Fitting a nanobody to a cupin domain

A protein surface that mixes charged, polar and greasy groups poses an awkward problem: a partner must cover the hydrocarbon while compensating every polar group that it takes away from water. The surface here is a stretch of strands and loops on a cupin domain protein from Neisseriaceae, and the partner is a 126-residue nanobody.

Target sequence: MKNIKIQLFAILISLSAAAAPAAETAQGTGKVFEGENYTVIRETLPKGKEIPRHNHPGHTLLVTQTKGRSVFLFDGGKRQELRPGSVLKADGSEYVAIKITADSEFVIVLVKDGAR

Starting nanobody: EVQLVESGGGLVQAGGSLRLFCAASGFTVSKYVVAWLRQAPGKRREWVADIDPKGNTEYADSVKDRFTISRDNAKNTVSLQMNSLKPEDTAIYFCARLLSYLAYWHRKSEESYDYWGQGTQVTVSS

Predicted complex (target, then binder):
């Protein structure tokens, strides 16, 4: 309970948050969940696919590789190889290109910067 | 083979309306982001509108409230209803598929699309 000179806030504090839906799962490709400050994307890409240079301004990029193999290429010749179980964290302001080196599946979360 | 075929273009007077259609084969339109882009003479292709697998739509500011993108899953088509047309809407209109959802945040750039139709001409006379 917040100490604000009024003992009535125990109930009112719980009312300041909208009730969340029941727990959800998603199986499809695309933007599968979107909250106030996050977006969750599931993506499946075949070997040989390339995603050209792009960025995600104002966000932190979190990528989990769940199947296959890929290479994330950043400016300045920096590269990161991802395999099943790899988790990548990147500043969304950085430009990245992606090469899919084996049929791949990803879970991607974009978190708005400054959201806590 | 992935194909996109646009139709419905033509000549229309300013203030008029036109409906464009994009017939897709070789993929299911409801599983991809599909967009309309347009190219005026001497200009780069400009993103106009898109629709995602969930049915969410986005529009360029220049066409917002005048254009409506929609999808017919049974016919595997995407359409663009264009109302209150202006001479500056004169362009070749292309239907295109986003190359992956990883490119979603850059979908306004034509480089983010991997399949294109041949385009349909829209000419708006003053």
């Amino acid at each position: 309970m917040k100490n604000i000179k009024i003992q009535l806030f125990a109930i009112l504090i719980s009312l300041s948050a909208a009730a969340a839906p029941a727990a959800e799962t998603a199986q499809g490709t695309g933007k599968v969940f979107e909250g106030e400050n996050y977006t969750v994307i599931r993506e499946t890409l075949p070997k040989g696919k390339e995603i050209p240079r792009h960025n995600h301004p104002g966000h932190t990029l979190l990528v989990t590789q769940t199947k296959g193999r890929s290479v994330f290429l950043f400016d300045g010749g920096k590269r990161q190889e991802l395999r099943p179980g790899s988790v990548l964290k990147a500043d969304g302001s950085e430009y990245v290109a992606i090469k899919i080196t084996a049929d791949s599946e990803f879970v991607i979360v974009l978190v708005k910067d400054g959201a806590r | 083979e992935v194909q996109l075929v646009e139709s419905g273009g033509g000549l229309v007077q300013a203030g008029g309306s036109l409906r464009l259609f994009c017939a897709a084969s070789g993929f299911t339109v409801s599983k991809y982001v599909v967009a309309w882009l347009r190219q005026a003479p001497g200009k780069r292709r400009e993103w106009v509108a898109d629709i995602d697998p969930k049915g969410n739509t986005e529009y360029a500011d220049s066409v917002k409230d005048r254009f409506t993108i929609s999808r017919d899953n049974a016919k595997n088509t995407v359409s663009l209803q264009m109302n209150s047309l202006k001479p500056e809407d004169t362009a070749i209109y292309f239907c295109a598929r986003l190359l992956s959802y990883l490119a979603y945040w850059h979908r306004k750039s034509e480089e983010s699309y991997d399949y294109w139709g041949q385009g349909t001409q829209v000419t708006v006379s003053s």

Structures and outcomes alike come from computational prediction, with nothing measured in a laboratory. Residues are numbered sequentially along each chain, with no antibody scheme applied. At each step a script makes replacements in the incumbent, the best design so far. All replacements belong to the nanobody, whose binding loops are called CDRs.

Step 1. L99F+S100N+Y104L, in CDR3, is predicted to diminish binding. The replacements enlarge a hydrophobic side chain, exchange a hydroxyl for an amide and remove an aromatic ring. Neither the starting design nor the variant can be placed reliably on the target, so no contact explains the loss. The starting design remains the incumbent.

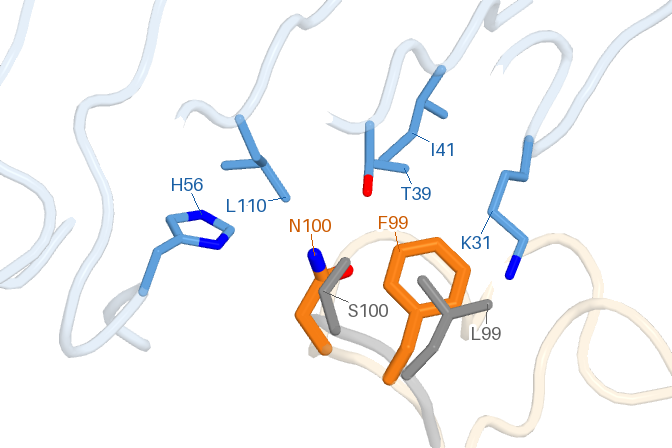
L99F+S100N near target Lys31, Ile41 and His56, with the old binder laid onto the new pose; old side chains are gray, new ones orange and target residues blue. Each close-up shows one of several predicted models, with close polar atoms joined by dashes; the text goes by what most predictions agree on, which may be fewer bonds.

Step 2. With H106L+K108G+S109D, further along CDR3, the nanobody is predicted to bind more weakly. The loop becomes more negative and, through glycine, potentially more flexible. Its position on the target is still uncertain, leaving the cause unknown, and the replacements are dropped.

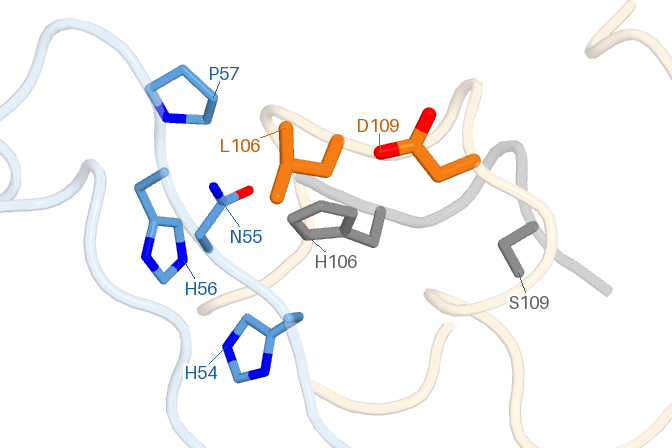
H106L+S109D beside target His54, Asn55, His56 and Pro57.

Step 3. The CDR3 combination Y101E+K108P+S112A is predicted to diminish binding. It too shifts the charge toward negative, though proline restricts the backbone where glycine would loosen it. Without a dependable complex, none of the three can be singled out, and the incumbent stands.

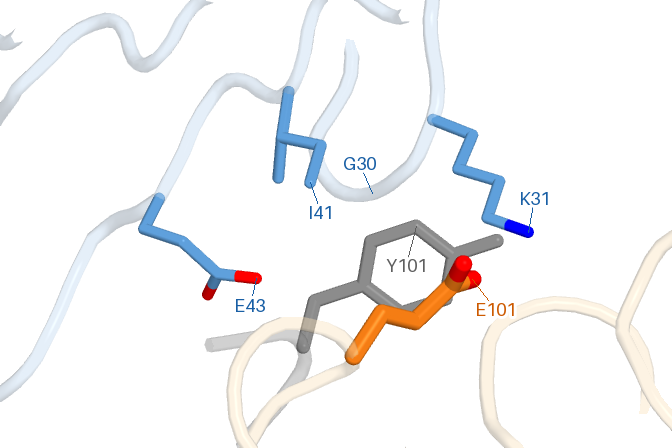
Y101E with target Gly30, Lys31, Ile41 and Glu43.

Step 4. Y101Q+A103F+H106L gives a variant that is predicted to bind more weakly. CDR3 trades a ring for an amide at position 101 and becomes more hydrophobic at 103 and 106. Again no trustworthy arrangement emerges to explain the result, and the set is discarded.

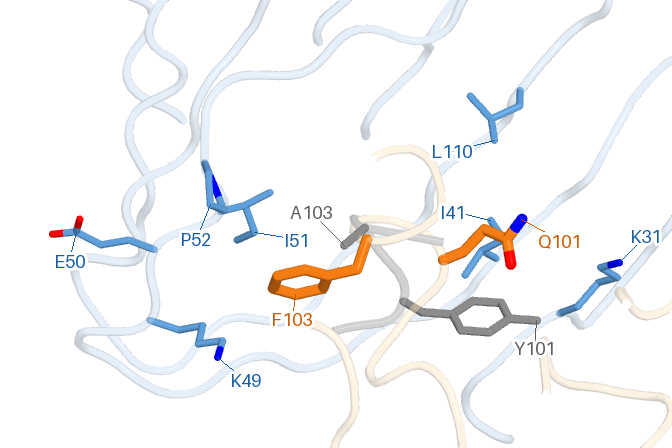
Y101Q+A103F among target Lys31, Ile41, Ile51 and Pro52.

Step 5. K54R+Y101E+Y104R, spanning CDR2 and CDR3, is predicted to boost binding, and all three are carried forward. A credible complex now appears. Binder Arg54 lies against target Thr29, Gly30 and Val32 and hydrogen-bonds to the backbone of Gln27. Binder Glu101 rests on target Thr29, Gly30, Ile41 and Glu43, making a backbone hydrogen bond to the last. The charges are imperfectly matched, since Glu101 is near that same acid and binder Arg104 is near target Lys31. Packing and hydrogen bonding plausibly outweigh these repulsions, but the credit belongs to the set, especially as Y101E also figures in the loss at step 3.

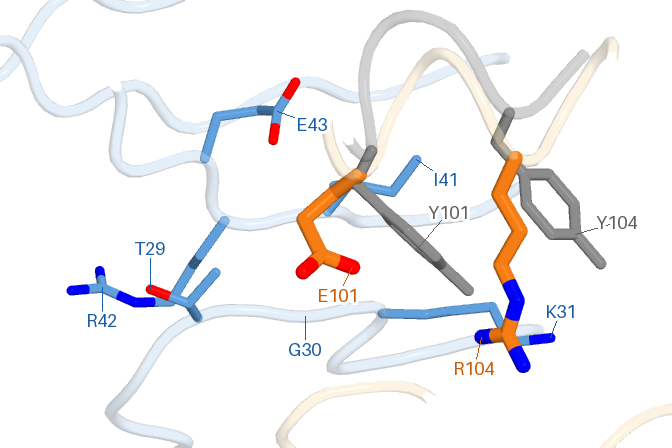
Y101E+Y104R with target Thr29, Gly30, Lys31, Ile41 and Glu43.

Step 6. N56D+L99F+S100R is predicted to diminish binding greatly and is rejected. In the incumbent, CDR2 residue Asn56 hydrogen-bonds to the backbone of target Lys31. Binder Leu99 touches target Lys49 and Pro52, with a backbone hydrogen bond to the lysine, while binder Ser100 hydrogen-bonds to target Glu43 and meets Leu45. The variant has no reliable placement. Arginine might seem a natural partner for the target's acid, yet it may be too large for the space serine occupies, although the other replacements could also be responsible.

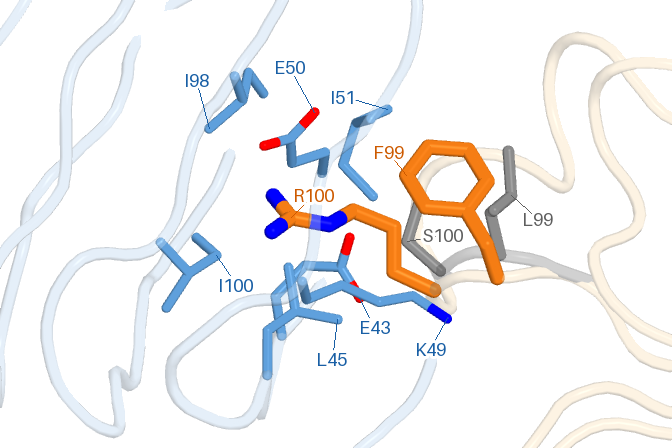
L99F+S100R laid onto the earlier design's pose, near target Glu43, Leu45, Lys49 and Ile51.

Step 7. Carrying N56R alone, the nanobody is predicted to bind more weakly. The compact amide that bonds to the backbone of target Lys31 gives way to a long cation, and the complex becomes uncertain. There are thus no new contacts from which to read a cause. The incumbent keeps its asparagine.

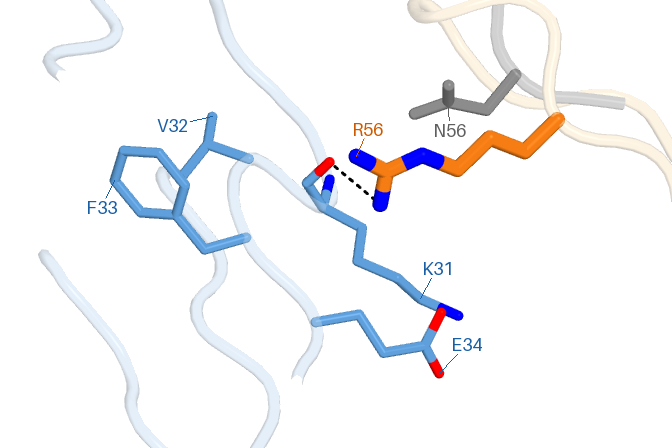
N56R beside target Lys31, Val32, Phe33 and Glu34.

Step 8. The variant R54T+E58Y+S100V is predicted to bind far more weakly and is set aside. It shortens binder Arg54, which lies along the target loop around Gly30. It also removes the charge with which CDR2 residue Glu58 forms a salt bridge to target Lys31, and the hydroxyl that binder Ser100 offers to target Glu43. Any of these losses could explain why the complex is no longer well defined.

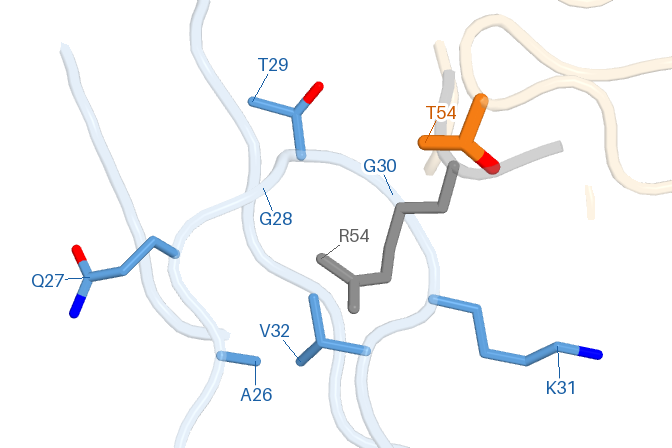
R54T alongside the target segment from Ala26 to Val32.

Step 9. A103L, in CDR3, is predicted to boost binding and joins the incumbent. Alanine makes no lasting contact, whereas leucine reaches target Ile51, Pro52 and His54, where a strand runs into a loop. Its branched hydrocarbon probably covers surface that a methyl group leaves exposed. Elsewhere, binder Leu99 gains contact with target Ile51 and binder His106 hydrogen-bonds to target Asn55, while binder Arg54 lets go of target Gln27, Thr29 and Gly30. The weight of the interface appears to shift toward CDR3.

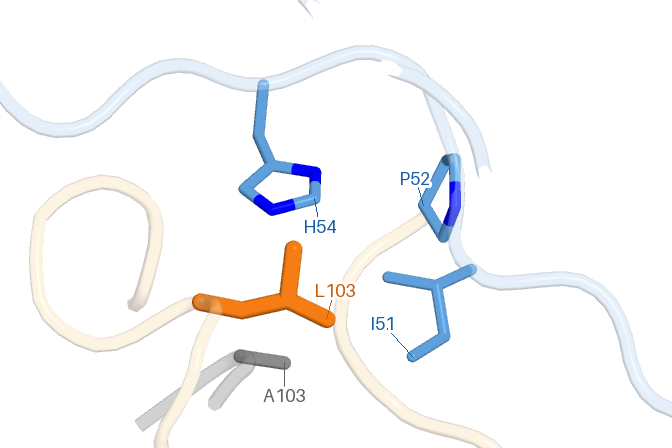
A103L with target Ile51, Pro52 and His54.

Step 10. D52S, in CDR2, is predicted to leave binding about the same and is not adopted. The aspartate only grazes target Lys31, and serine finds no regular partner. Binder Tyr32 gains a hydrogen bond to target Thr29 and binder Pro53 meets target Lys31, but binder Glu101 loses its contact with target Gly30 and its backbone bond to Glu43. These and other adjustments may roughly cancel.

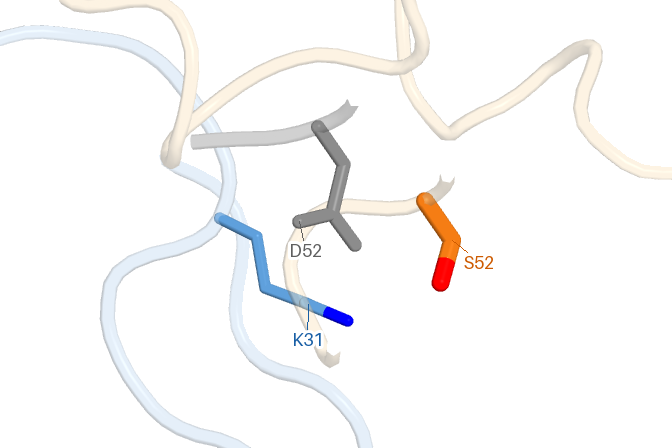
D52S near target Lys31.

Step 11. R104Y restores the starting residue and is predicted to bind about as tightly as the incumbent. Binder Arg104 hydrogen-bonds to target Thr39 but sits near the positive charge of Lys31, while tyrosine makes no persistent contact. Giving up an attraction together with a repulsion may be an even trade. Arginine stays, although it seems dispensable in this background.

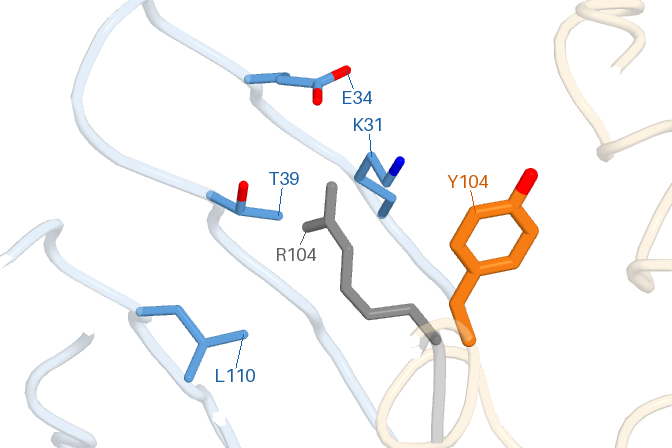
R104Y with target Lys31, Glu34, Thr39 and Leu110.

Step 12. With W105M, in CDR3, the nanobody is predicted to bind more tightly, and it becomes the incumbent. Tryptophan touches target His56, Pro57, His59 and Leu110, whereas methionine keeps only the histidines. Meanwhile binder Glu101 comes to rest against target Glu43. A slim, flexible thioether may let the loop seat better than a rigid indole does, so touching more residues need not mean fitting better.

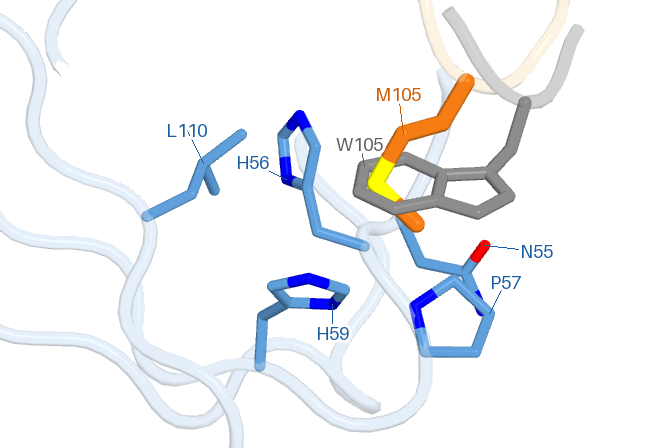
W105M beside target His56, Pro57, His59 and Leu110.

Step 13. S100R+L103N+H106T is predicted to diminish binding sharply and is discarded. All three CDR3 positions are engaged in the incumbent. Ser100 bonds to target Glu43 and touches Ile51, binder Leu103 covers target Ile51, Pro52 and His54, and binder His106 leans on target His54 while bonding to the backbone of Asn55. The variant cannot be placed with confidence. Crowding at 100, polarity at 103 and shorter reach at 106 are all plausible causes that this step cannot separate.

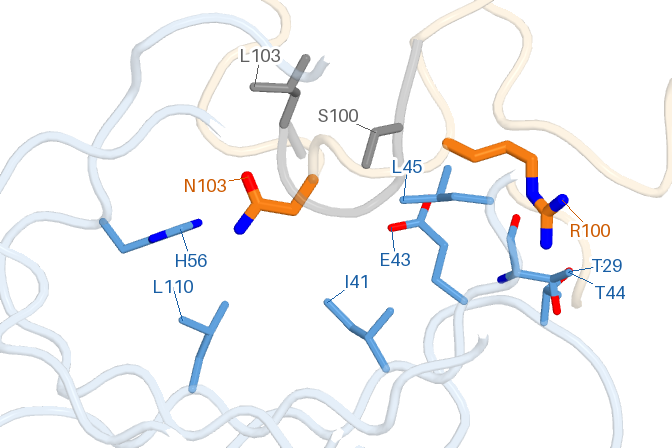
S100R+L103N laid onto the earlier design's pose, with target Ile41, Glu43, Leu45 and His56.

Step 14. E101Q+L102Q+R104Q, all in CDR3, is predicted to bind more weakly, so the incumbent stands. The polar contacts look attractive. Binder Gln101 keeps the contacts of glutamate without its charge, and binder Gln104 hydrogen-bonds to target Lys31 instead of repelling it. Binder Gln102 retains leucine's contact with target Ile108 and its backbone bond to His56, adding a hydrogen bond to Glu43. The cost may lie in stripping water from an amide beside the target's isoleucine, or in binder Arg54 parting from target Val32. The contacts do not settle the matter.

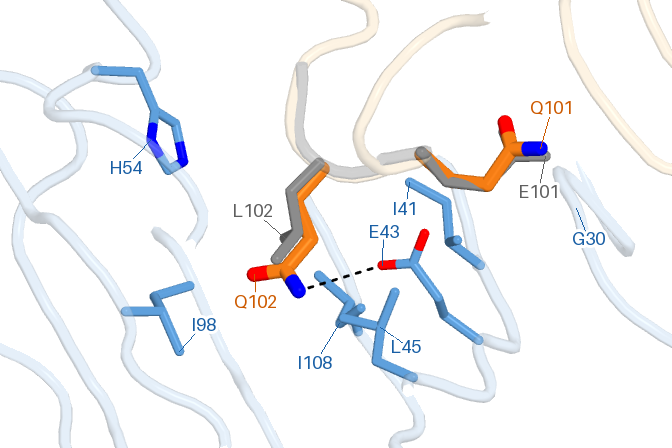
E101Q+L102Q among target Ile41, Glu43, Leu45, Ile98 and Ile108.

Step 15. The single replacement L99E is predicted to diminish binding, and leucine is retained. Binder Leu99 lies against target Lys49, Ile51 and Pro52. Glutamate still touches the lysine and proline and forms a salt bridge with the former, but it loses Ile51. The ion pair apparently fails to repay the lost hydrophobic contact and the dehydration of a carboxylate, even though binder Leu102 now reaches target Ile98 and binder Arg104 rests on target Lys31.

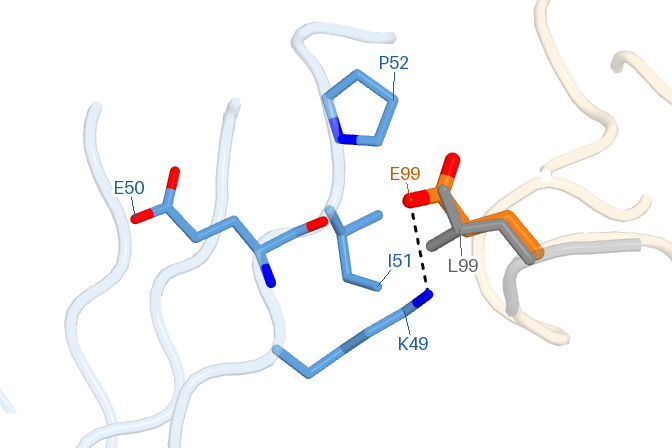
L99E with target Lys49, Glu50, Ile51 and Pro52.

Step 16. N56R, applied to the present incumbent, is predicted to leave binding essentially unchanged and is not kept. Binder Asn56 by now only brushes target Lys31. Arginine forms a salt bridge with target Glu34 but approaches the like charge of Lys31. Binder Arg54 also gains a bond to the backbone of target Val32, while binder Glu101 loses its packing against target Glu43. The contrast with step 7 suggests that a replacement's effect depends on the surrounding design.

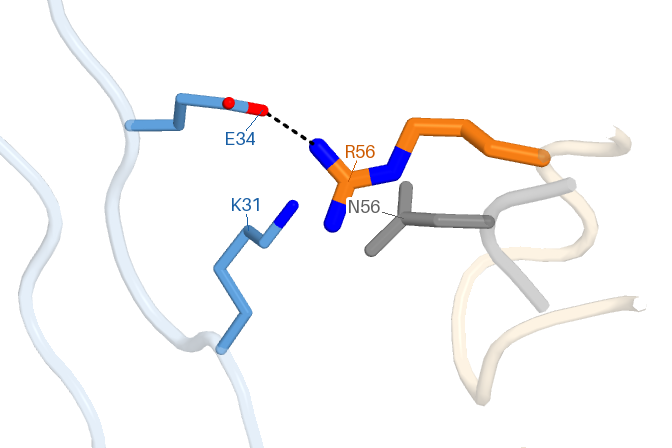
N56R near target Lys31 and Glu34.

Step 17. N56R+E110D+S112A, across CDR2 and CDR3, is predicted to boost binding, and the set is adopted. Where asparagine makes only glancing contact, binder Arg56 lies along target Lys31 and hydrogen-bonds to its backbone. Binder Glu101 again loses its packing against target Glu43. Binder positions 110 and 112 have no stable target contact before or after, yet they alone distinguish this variant from that of step 16. They may act through the shape of the loop, which the contacts cannot confirm.

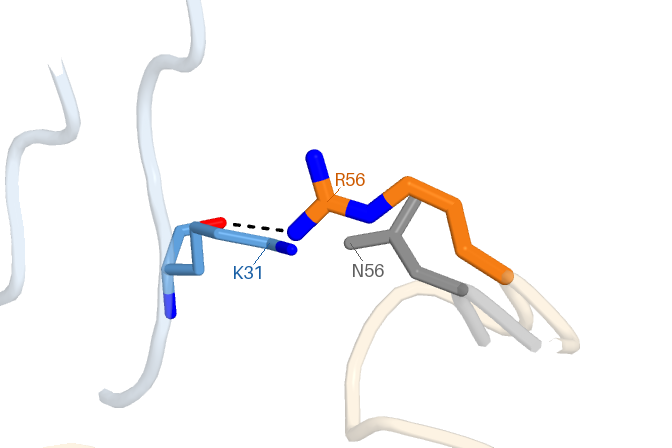
N56R beside target Lys31.

The best design overall is that of step 17, carrying K54R+N56R+Y101E+A103L+Y104R+W105M+E110D+S112A. It is predicted to bind far more tightly than the starting nanobody, although confidence in its modelled interface is only moderate.

Final nanobody: EVQLVESGGGLVQAGGSLRLFCAASGFTVSKYVVAWLRQAPGKRREWVADIDPRGRTEYADSVKDRFTISRDNAKNTVSLQMNSLKPEDTAIYFCARLLSELLRMHRKSDEAYDYWGQGTQVTVSS

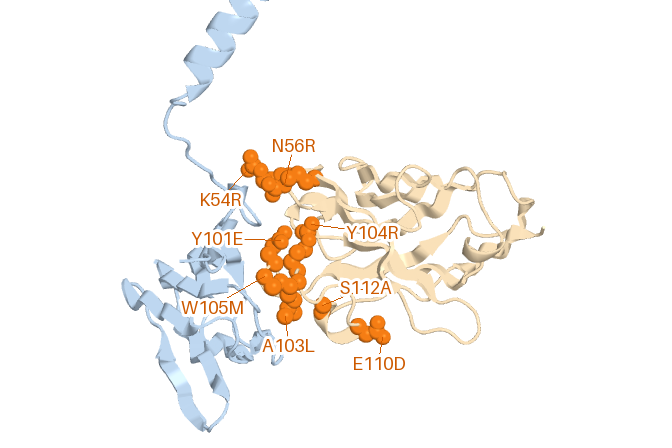
The whole final complex, with the target pale blue, the binder pale orange and side chains that differ from the start as orange spheres.

For this target, the predictions favor an interface carried by binder positions 99 to 106 in CDR3, with hydrophobic side chains of moderate size. Leucines at 99 and 103 cover the patch around target Ile51, and methionine at 105 suits target His56 and His59 better than tryptophan does. Single replacements support each of these choices. Evidence from combinations, which is less direct, favors leucine at 102 against target Ile108, a small hydrogen-bond donor such as serine at 100 for target Glu43, and histidine at 106 beside target His54 and Asn55.

Around this core, binder Asp114 pairs with target Lys49, binder Arg56 engages target Lys31 in a way that depends on context, and binder positions 52 and 104 tolerate the single replacements tried. The predictions argue against combinations that enlarge binder position 100 or remove its hydroxyl, and against exchanging the core leucines for polar residues, even for a new salt bridge or hydrogen bond. They tolerate some neighboring like charges, and favor keeping the nonpolar fit intact.